Client: The target is a DinI family protein: MRIEIMLVKNQKTSQSVVDAFREEVDKRVIALFPNAVVQVRQGSYNKIEMPGVEVDEDRRRLNDLLQNVWADDSWLH

The starting antibody Fv, numbered sequentially along its heavy (H:) and light (L:) chains, is: VH: QVQLVQSGAEVKKPGSSVKVSCKASGGSISNFLIHWVRQAPGQGLEWIGRINLSSGNTNYNQKFKGRATITADKSTSTAYMELSSLRSEDTAVYYCARFQTKRGQLLNYWGQGTLVTVSS VL: QIQLTQSPSSLSASVGDRVTITCSASSSVFGIYWYQQKPGKAPKAWIYYTDRLASGVPSRFSGSGSGTDYTLTISSLQPEDFATYYCQQLSLGIATFGGGTKVEIK

A model of the two together, with the target as the first chain:
């Protein structure tokens, strides 16, 4: 299972923010899906793709997790 | 269940300061984010800033930087928002709120609001 | 900083009408929260993560959207739905609210 995340590129999303976000998402995703691979890059808009995630409930759980991480900044420290 | 209880209404003169408190009670407050939001009469919601009760880390709306100071007392589970150099347009209801989700559960609570009136 | 624009700012509708409120973000967000506020009361969480209803919210409410464009829909307006609705985004510990949409029932 693969989770591909694009983060919008702006003053608030420096490379260190991207790296910290990826680390936190990796930690939380592996707790739910040990075989998952998370990729994070920067681009023109925020986007989440989950190739090979076929179960709707798994998509919902992953989407909720990602929105929860993005909404909070506790992981930036 | 967690409740957010705010300090009472205040009447202030222009140029003074106000400090509103928000006590979190009834449950765990670990990694607890407290946001401050105000609403002027007949107006919409305006975010002031937030604090993590555990770490003390803050973020502010740039509009309020230099006038708003958000602090916390971890031992009493209380957050404070102080607004200085008050003007009549600062007359508003000030809310504290939690905007979080934990373990798939929505942890979204609002305090009862604190009316701050600024008049001469 | 992300700005949220709600449309319309107010509306009047009859009981049973379908009502749609929009929220547009100045740049892409991962999702939107919706709040209901009645006069003299604190806002209540209504919809979170774009399309999830908060506990106790009637199924006539729904949320949708992605990227910059989001909606709240009431499929059949009821008298108790008279309120102001606000959209909100959360990004990296920063919150932004829309200007609100006041729903009046005839």
């Amino acid at each position: 299972m693969r989770i591909e995340i694009m983060l919008v590129k702006n003053q608030k999303t420096s490379q260190s923010v991207v790296d910290a976000f990826r680390e936190e998402v990796d930690k939380r995703v592996i707790a739910l899906f040990p075989n998952a691979v998370v990729q994070v890059r920067q681009g023109s808009y925020n986007k989440i793709e989950m190739p090979g995630v076929e179960v709707d409930e798994d998509r919902r759980r992953l989407n909720d997790l990602l929105q929860n991480v993005w909404a909070d900044d506790s992981w930036l420290h | 269940q967690v409740q957010l209880v705010q300090s009472g209404a205040e009447v202030k003169k222009p140029g003074s300061s106000v400090k509103v408190s928000c006590k979190a009670s009834g449950g765990s407050i670990s990694n607890f984010l407290i946001h401050w939001v105000r609403q002027a009469p007949g107006q919409g919601l305006e975010w002031i800033g937030r604090i993590n009760l555990s770490s003390g880390n803050t973020n502010y709306n740039q509009k309020f930087k230099g006038r708003a100071t958000i602090t916390a007392d971890k031992s009493t589970s209380t957050a404070y928002m102080e607004l200085s150099s008050l003007r009549s347009e600062d007359t508003a209801v000030y809310y504290c709120a939690r905007f979080q989700t934990k373990r798939g559960q929505l942890l979204n609570y609002w305090g009862q609001g604190t009316l701050v009136t600024v008049s001469s | 900083q992300i700005q949220l624009t709600q449309s319309p700012s107010s509306l009047s509708a009859s009981v049973g009408d379908r009502v749609t409120i929009t929220c547009s973000a100045s740049s892409s967000v991962f999702g939107i929260y919706w709040y209901q506020q009645k006069p003299g009361k604190a806002p209540k969480a209504w919809i979170y993560y774009t399309d999830r209803l908060a506990s106790g919210v009637p199924s006539r409410f729904s949320g949708s959207g992605s990227g910059t464009d989001y909606t709240l829909t009431i499929s059949s307006l009821q008298p108790e739905d008279f309120a102001t609705y606000y959209c909100q985004q959360l990004s990296l510990g920063i919150a932004t609210f829309g200007g609100g949409t006041k729903v009046e029932i005839k």

Consultant: Every structure and outcome here is a model's prediction, not an experimental measurement.

Client: In what direction, if any, would L:p.Phe30His with L:p.Ser91Gly move binding?

Consultant: Sharply downward, in the prediction. L:Phe30 rests against target Leu7, Asn46, Ile48 and Trp70, while L:Ser91 hydrogen-bonds to that tryptophan. The variant cannot be placed reliably, so lost hydrophobic packing and hydrogen bonding are only likely causes.

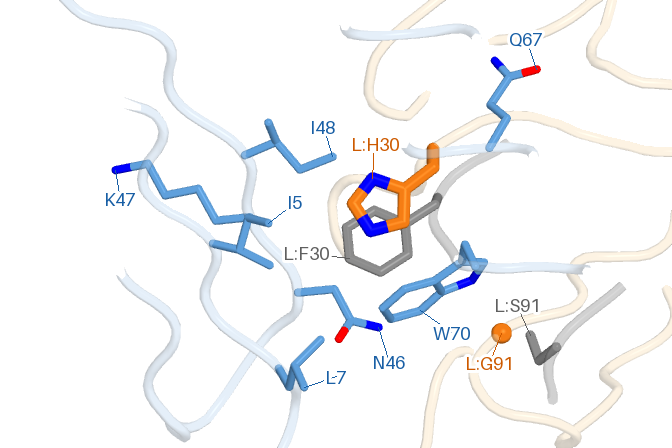
L:p.Phe30His and L:p.Ser91Gly near target Leu7, Ile48 and Trp70, with old side chains gray, new ones orange and target residues blue. In every panel, a dashed line is a polar contact in that particular model; the discussion ignores those that don't recur across predictions.

Client: Could you say whether L:p.Ser28Thr with L:p.Phe30Asn is favourable?

Consultant: No, it is predicted to be very unfavourable. L:Ser28 lies against target Tyr45 and hydrogen-bonds with target Asn46, but the variant's placement is again uncertain. Both rounds make L:Phe30 more polar, suggesting that its patch needs a hydrophobic partner.

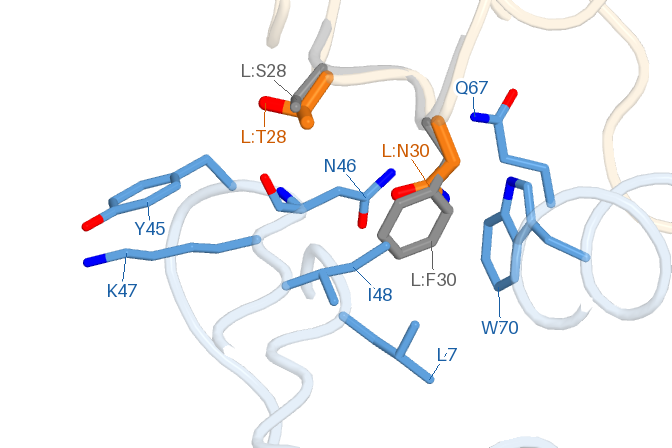
L:p.Ser28Thr and L:p.Phe30Asn, overlaid on the earlier pose, near target Tyr45, Asn46 and Trp70.

Client: Do H:p.Phe99Gly and H:p.Arg103Thr strengthen or weaken the complex?

Consultant: They strengthen the modelled complex, and this becomes the working design. Neither position contacts the target steadily, before or after, but the H:Gly104 backbone gains a hydrogen bond to target Asn68. Smaller side chains may let CDR-H3 settle differently.

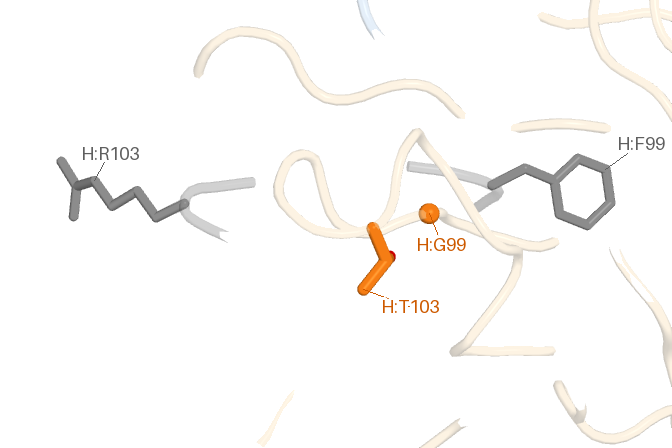
H:p.Phe99Gly and H:p.Arg103Thr, with the old binder overlaid on the new pose.

Client: I only have budget for improvements. Does L:p.Ser91Gly with L:p.Leu92Ile qualify?

Consultant: It doesn't; predicted binding goes down. L:Ile92 still meets target Trp70 and Trp75, but both swapped positions lose their hydrogen bonds to target Trp70. Backbone bonds from L:Gly93 to target Ala71 and H:Gly104 to target Asn68 also go. Flexible glycine beside branched isoleucine may distort CDR-L3.

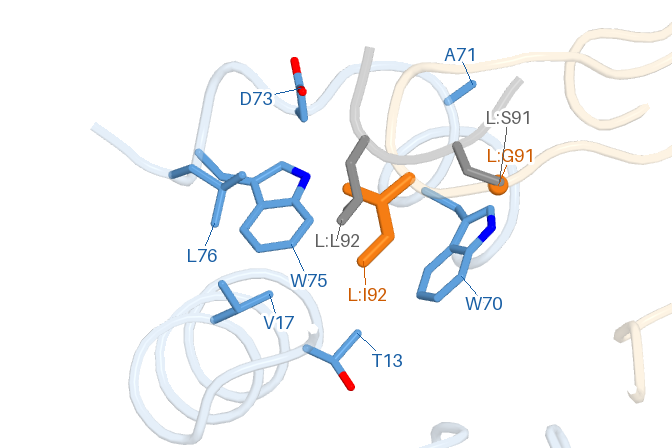
L:p.Ser91Gly and L:p.Leu92Ile near target Trp70, Ala71 and Trp75.

Client: Which way would L:p.Gly31Arg, L:p.Arg52Lys and L:p.Ser91Asp move binding?

Consultant: Far downward, in the prediction. L:Arg31 gains a hydrogen bond to target Gln67, and L:Asp91 a salt bridge to target Lys12. However, L:Lys52 in CDR-L2 loses arginine's salt bridge to target Asp64, and H:Gly104 its bond to target Asn68. Those losses may outweigh the gains.

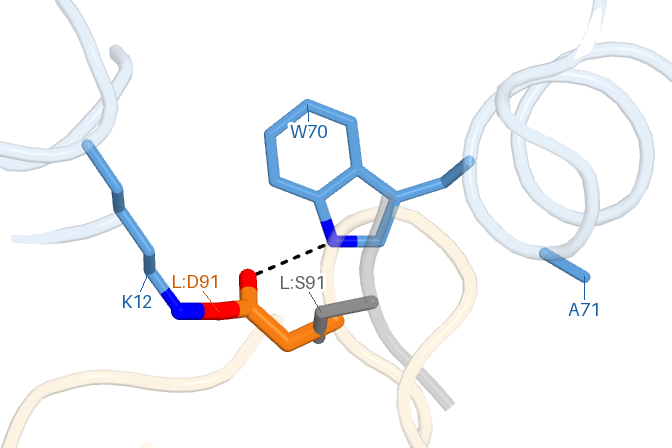
L:p.Ser91Asp near target Lys12, Trp70 and Ala71.

Client: Are H:p.Leu33His, H:p.Gln105His and L:p.Val29Leu favourable?

Consultant: Yes, favourable as modelled, and all three join the working design. H:His105 packs against and hydrogen-bonds to target Asp72, which glutamine only grazes. H:His33 now brushes target Asp72 and Asp73, while L:Leu29 stays peripheral. Histidine plausibly suits this acidic loop, though no swap is isolated.

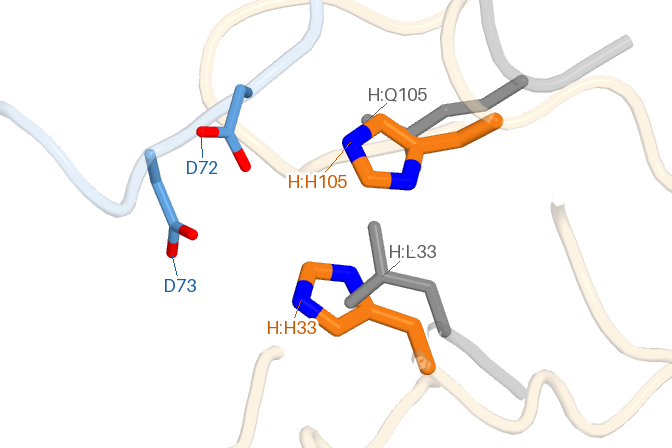
H:p.Gln105His and H:p.Leu33His near target Asp72 and Asp73.

Client: Do H:p.Asn57Gln, L:p.Ser28Tyr and L:p.Ser91Tyr strengthen or weaken the complex?

Consultant: They are predicted to weaken it greatly. H:Gln57 gains a hydrogen bond to target His77, but the tyrosines lose the serines' bonds to the target Asn46 backbone and target Trp70. L:Phe30 and L:Leu92 also lose some packing, perhaps through crowding.

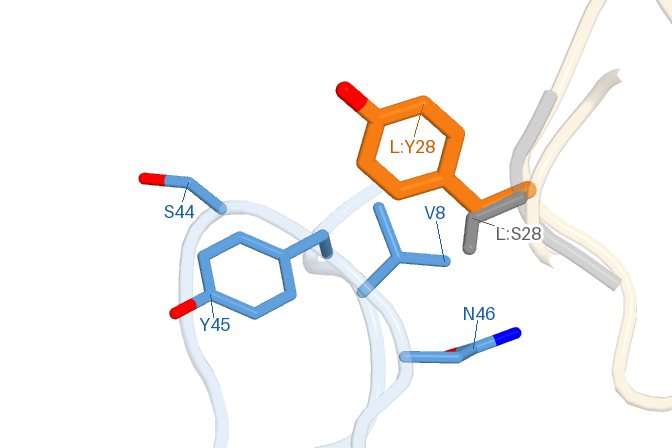
L:p.Ser28Tyr near target Tyr45 and Asn46.

Client: Does L:p.Arg52His with L:p.Gly93Tyr earn a place in my budget?

Consultant: It doesn't; computed binding falls. L:His52 offers target Asp64 a hydrogen bond in place of a salt bridge. L:Tyr93 reaches target Asp72, Asp73 and Leu76 but gives up glycine's backbone bond to target Ala71. The new contacts apparently don't compensate.

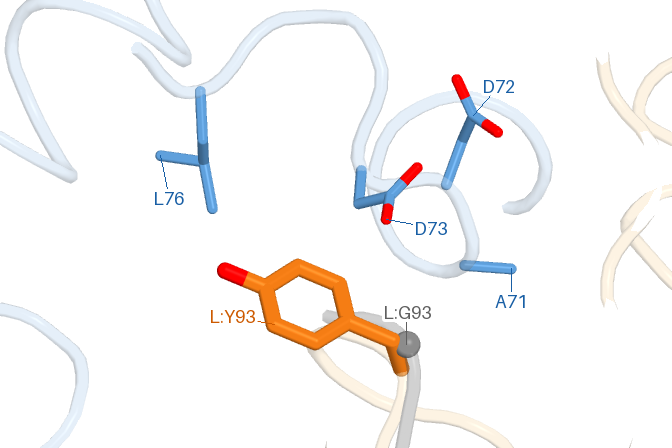
L:p.Gly93Tyr near target Ala71, Asp72, Asp73 and Leu76.

Client: Where would L:p.Gly31Leu and L:p.Thr50Asn take binding?

Consultant: Downward, in the model. L:Leu31 adds packing against target Gln67, but L:Asn50 loses threonine's hydrogen bond to it, and L:Phe30 slips off target Ile5. Nonpolar contact may be a poor substitute at that amide.

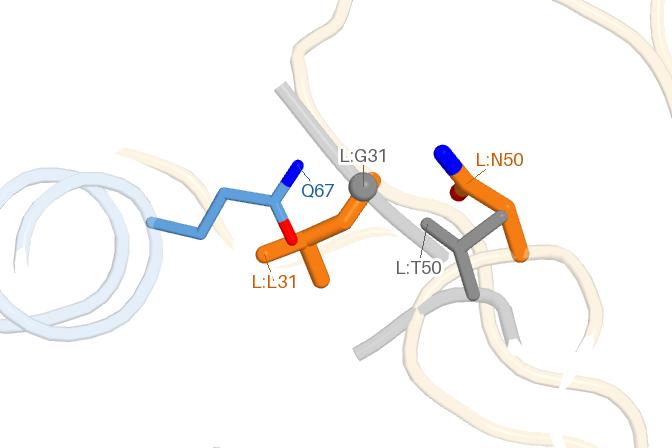
L:p.Gly31Leu and L:p.Thr50Asn near target Gln67.

Client: Would L:p.Ile32Gln, L:p.Thr50Gln and L:p.Arg52Gln be favourable?

Consultant: No, the prediction is unfavourable. L:Gln32 and L:Gln52 hold no lasting contact, and L:Gln50 loses the hydrogen bond to target Gln67, although the L:Phe30 backbone gains one. Losing the salt bridge to target Asp64 is again a plausible cause.

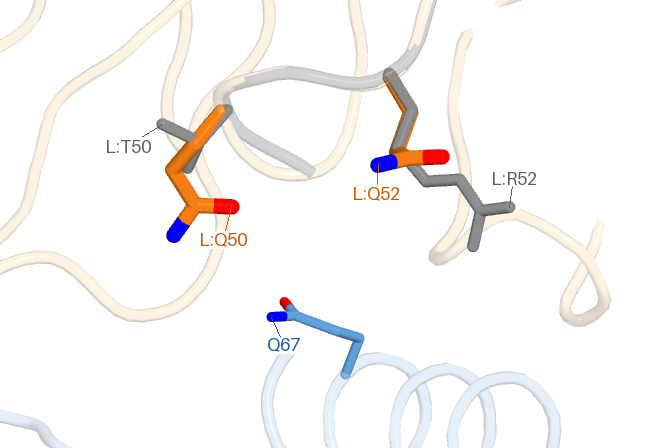
L:p.Arg52Gln and L:p.Thr50Gln near target Gln67, with the old binder overlaid on the new pose.

Client: Do H:p.Asn57Thr, L:p.Leu90Ser and L:p.Ser91Gly strengthen or weaken the complex?

Consultant: They weaken the modelled complex. H:Thr57 gives up only a glancing contact with target His77, but L:Ser90 loses leucine's packing against target Ala71, and L:Gly91 the hydrogen bond to target Trp70. The L:Gly93 backbone bond goes too, suggesting a looser CDR-L3.

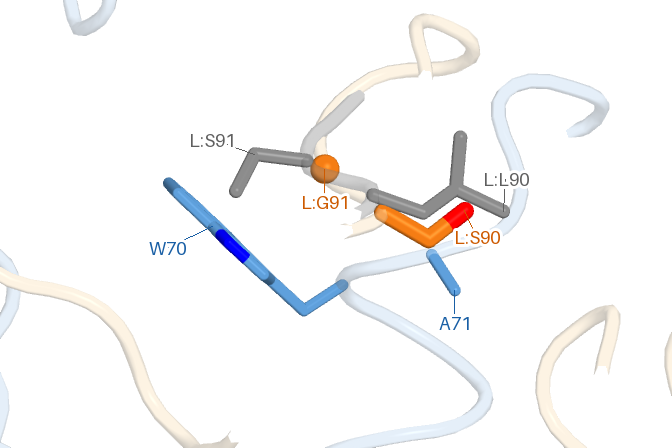
L:p.Ser91Gly and L:p.Leu90Ser near target Trp70 and Ala71.

Client: Do L:p.Tyr49Glu, L:p.Thr50Ser and L:p.Ser91Glu qualify for my budget?

Consultant: They don't; predicted binding is about flat, so the working design stays. L:Glu49 keeps tyrosine's packing with target Asp64 and Gln67, but brings like charges together, and L:Ser50 loses threonine's hydrogen bond. L:Glu91 still bonds to target Trp70. New bonds from H:His105 and L:Leu92 to the target backbone may offset the costs.

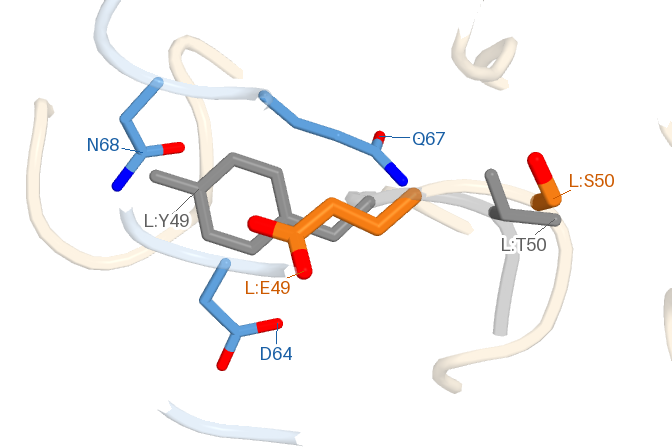
L:p.Tyr49Glu and L:p.Thr50Ser near target Asp64, Gln67 and Asn68.

Client: In what direction, if any, would H:p.Phe32Tyr, L:p.Ile94Leu and L:p.Ala95Ser move binding?

Consultant: Upward, in the prediction, and all three enter the working design. None contacts the target steadily, before or after, so the effect is presumably indirect. Backbone hydrogen bonds appear from H:Lys102 to target Asn68 and from L:Tyr49 to target Gln67.

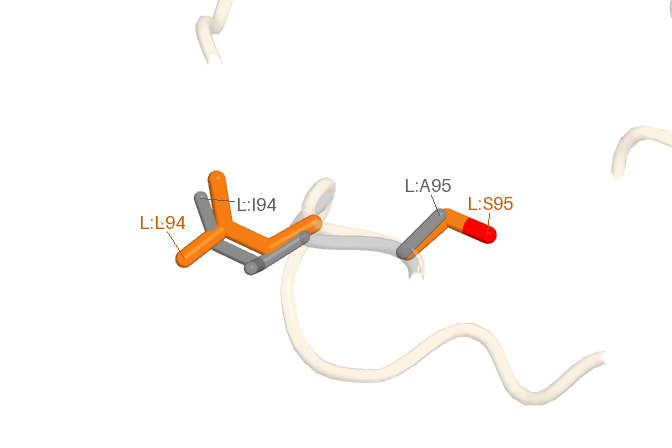
L:p.Ile94Leu and L:p.Ala95Ser, with no target residue near enough to draw.

Client: Are H:p.Thr103Val, L:p.Phe30Gln and L:p.Arg52Glu favourable?

Consultant: No, they are very unfavourable as computed, and the binder sits differently. L:Gln30 leaves phenylalanine's hydrophobic patch for target Ile48, Met50, Arg59 and Asn63. L:Glu52 trades salt bridges with target Glu57 and Asp64 for one with target Arg60, while H:Val103 stays marginal. Two anchors seem to be lost together.

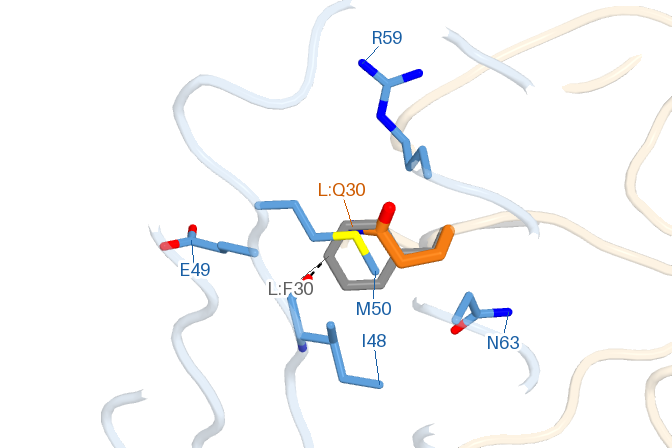
L:p.Phe30Gln near target Ile48, Met50, Arg59 and Asn63, with the old binder overlaid on the new pose.

Client: Do H:p.Arg50His, L:p.Leu29Thr and L:p.Gly93Tyr strengthen or weaken the complex?

Consultant: They greatly weaken the predicted complex. H:His50 in CDR-H2 loses arginine's salt bridge to target Asp73, and new hydrogen bonds from H:His33 and H:Asn52 apparently cannot replace it. L:Tyr93 meets target Lys12 and Leu76 but again forfeits the backbone bond to target Ala71. L:Thr29 loses only a faint contact.

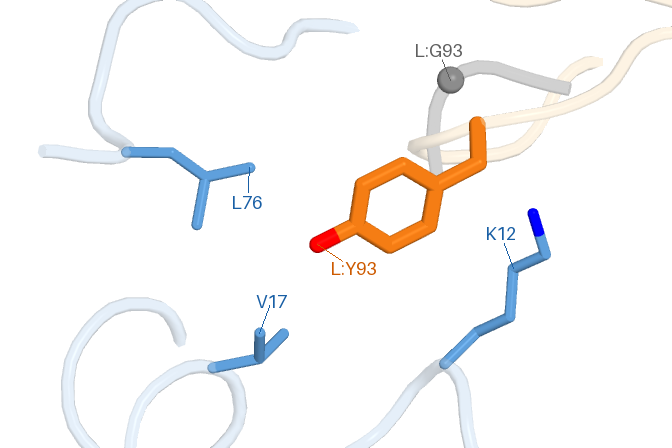
L:p.Gly93Tyr near target Lys12, Val17 and Leu76, with the old binder overlaid on the new pose.

Client: Which design is best overall?

Consultant: The one carrying the swaps from rounds three, six and thirteen, predicted to be far better than the start: VH: QVQLVQSGAEVKKPGSSVKVSCKASGGSISNYHIHWVRQAPGQGLEWIGRINLSSGNTNYNQKFKGRATITADKSTSTAYMELSSLRSEDTAVYYCARGQTKTGHLLNYWGQGTLVTVSS VL: QIQLTQSPSSLSASVGDRVTITCSASSSLFGIYWYQQKPGKAPKAWIYYTDRLASGVPSRFSGSGSGTDYTLTISSLQPEDFATYYCQQLSLGLSTFGGGTKVEIK

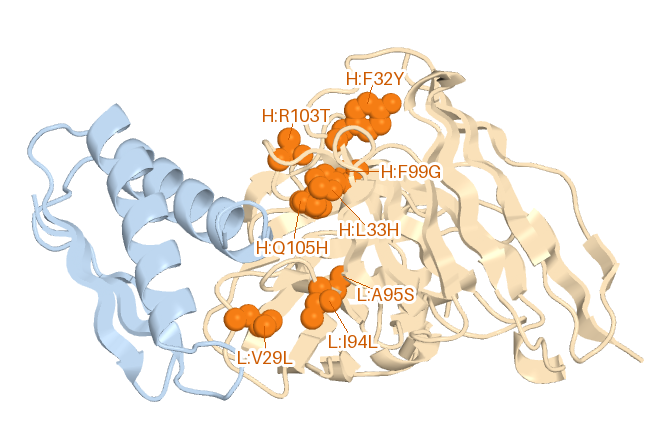
The final complex, with the target pale blue, the binder pale orange and changed side chains as orange spheres.

Client: What does this target want from a binder?

Consultant: The predictions favour hydrophobic L:Phe30 against target Ile5, Leu7, Leu66 and Trp70, with small L:Ser28 bonding to target Asn46. They favour arginines facing the acids: L:Arg52 at target Glu57 and Asp64, and H:Arg50 at target Asp73. Around target Trp70 and Ala71, they prefer L:Leu90, L:Leu92, L:Gly93 and a hydrogen-bonding side chain such as L:Ser91. H:His105 suits target Asp72, while the CDR-H3 backbone engages target Asn68.

They disfavour polar replacements for L:Phe30, losing either arginine, glycine or tyrosine in place of L:Ser91, and tyrosine in place of L:Gly93. The gains come from swaps around these anchors, though every round combines swaps, so each single-position preference remains an inference.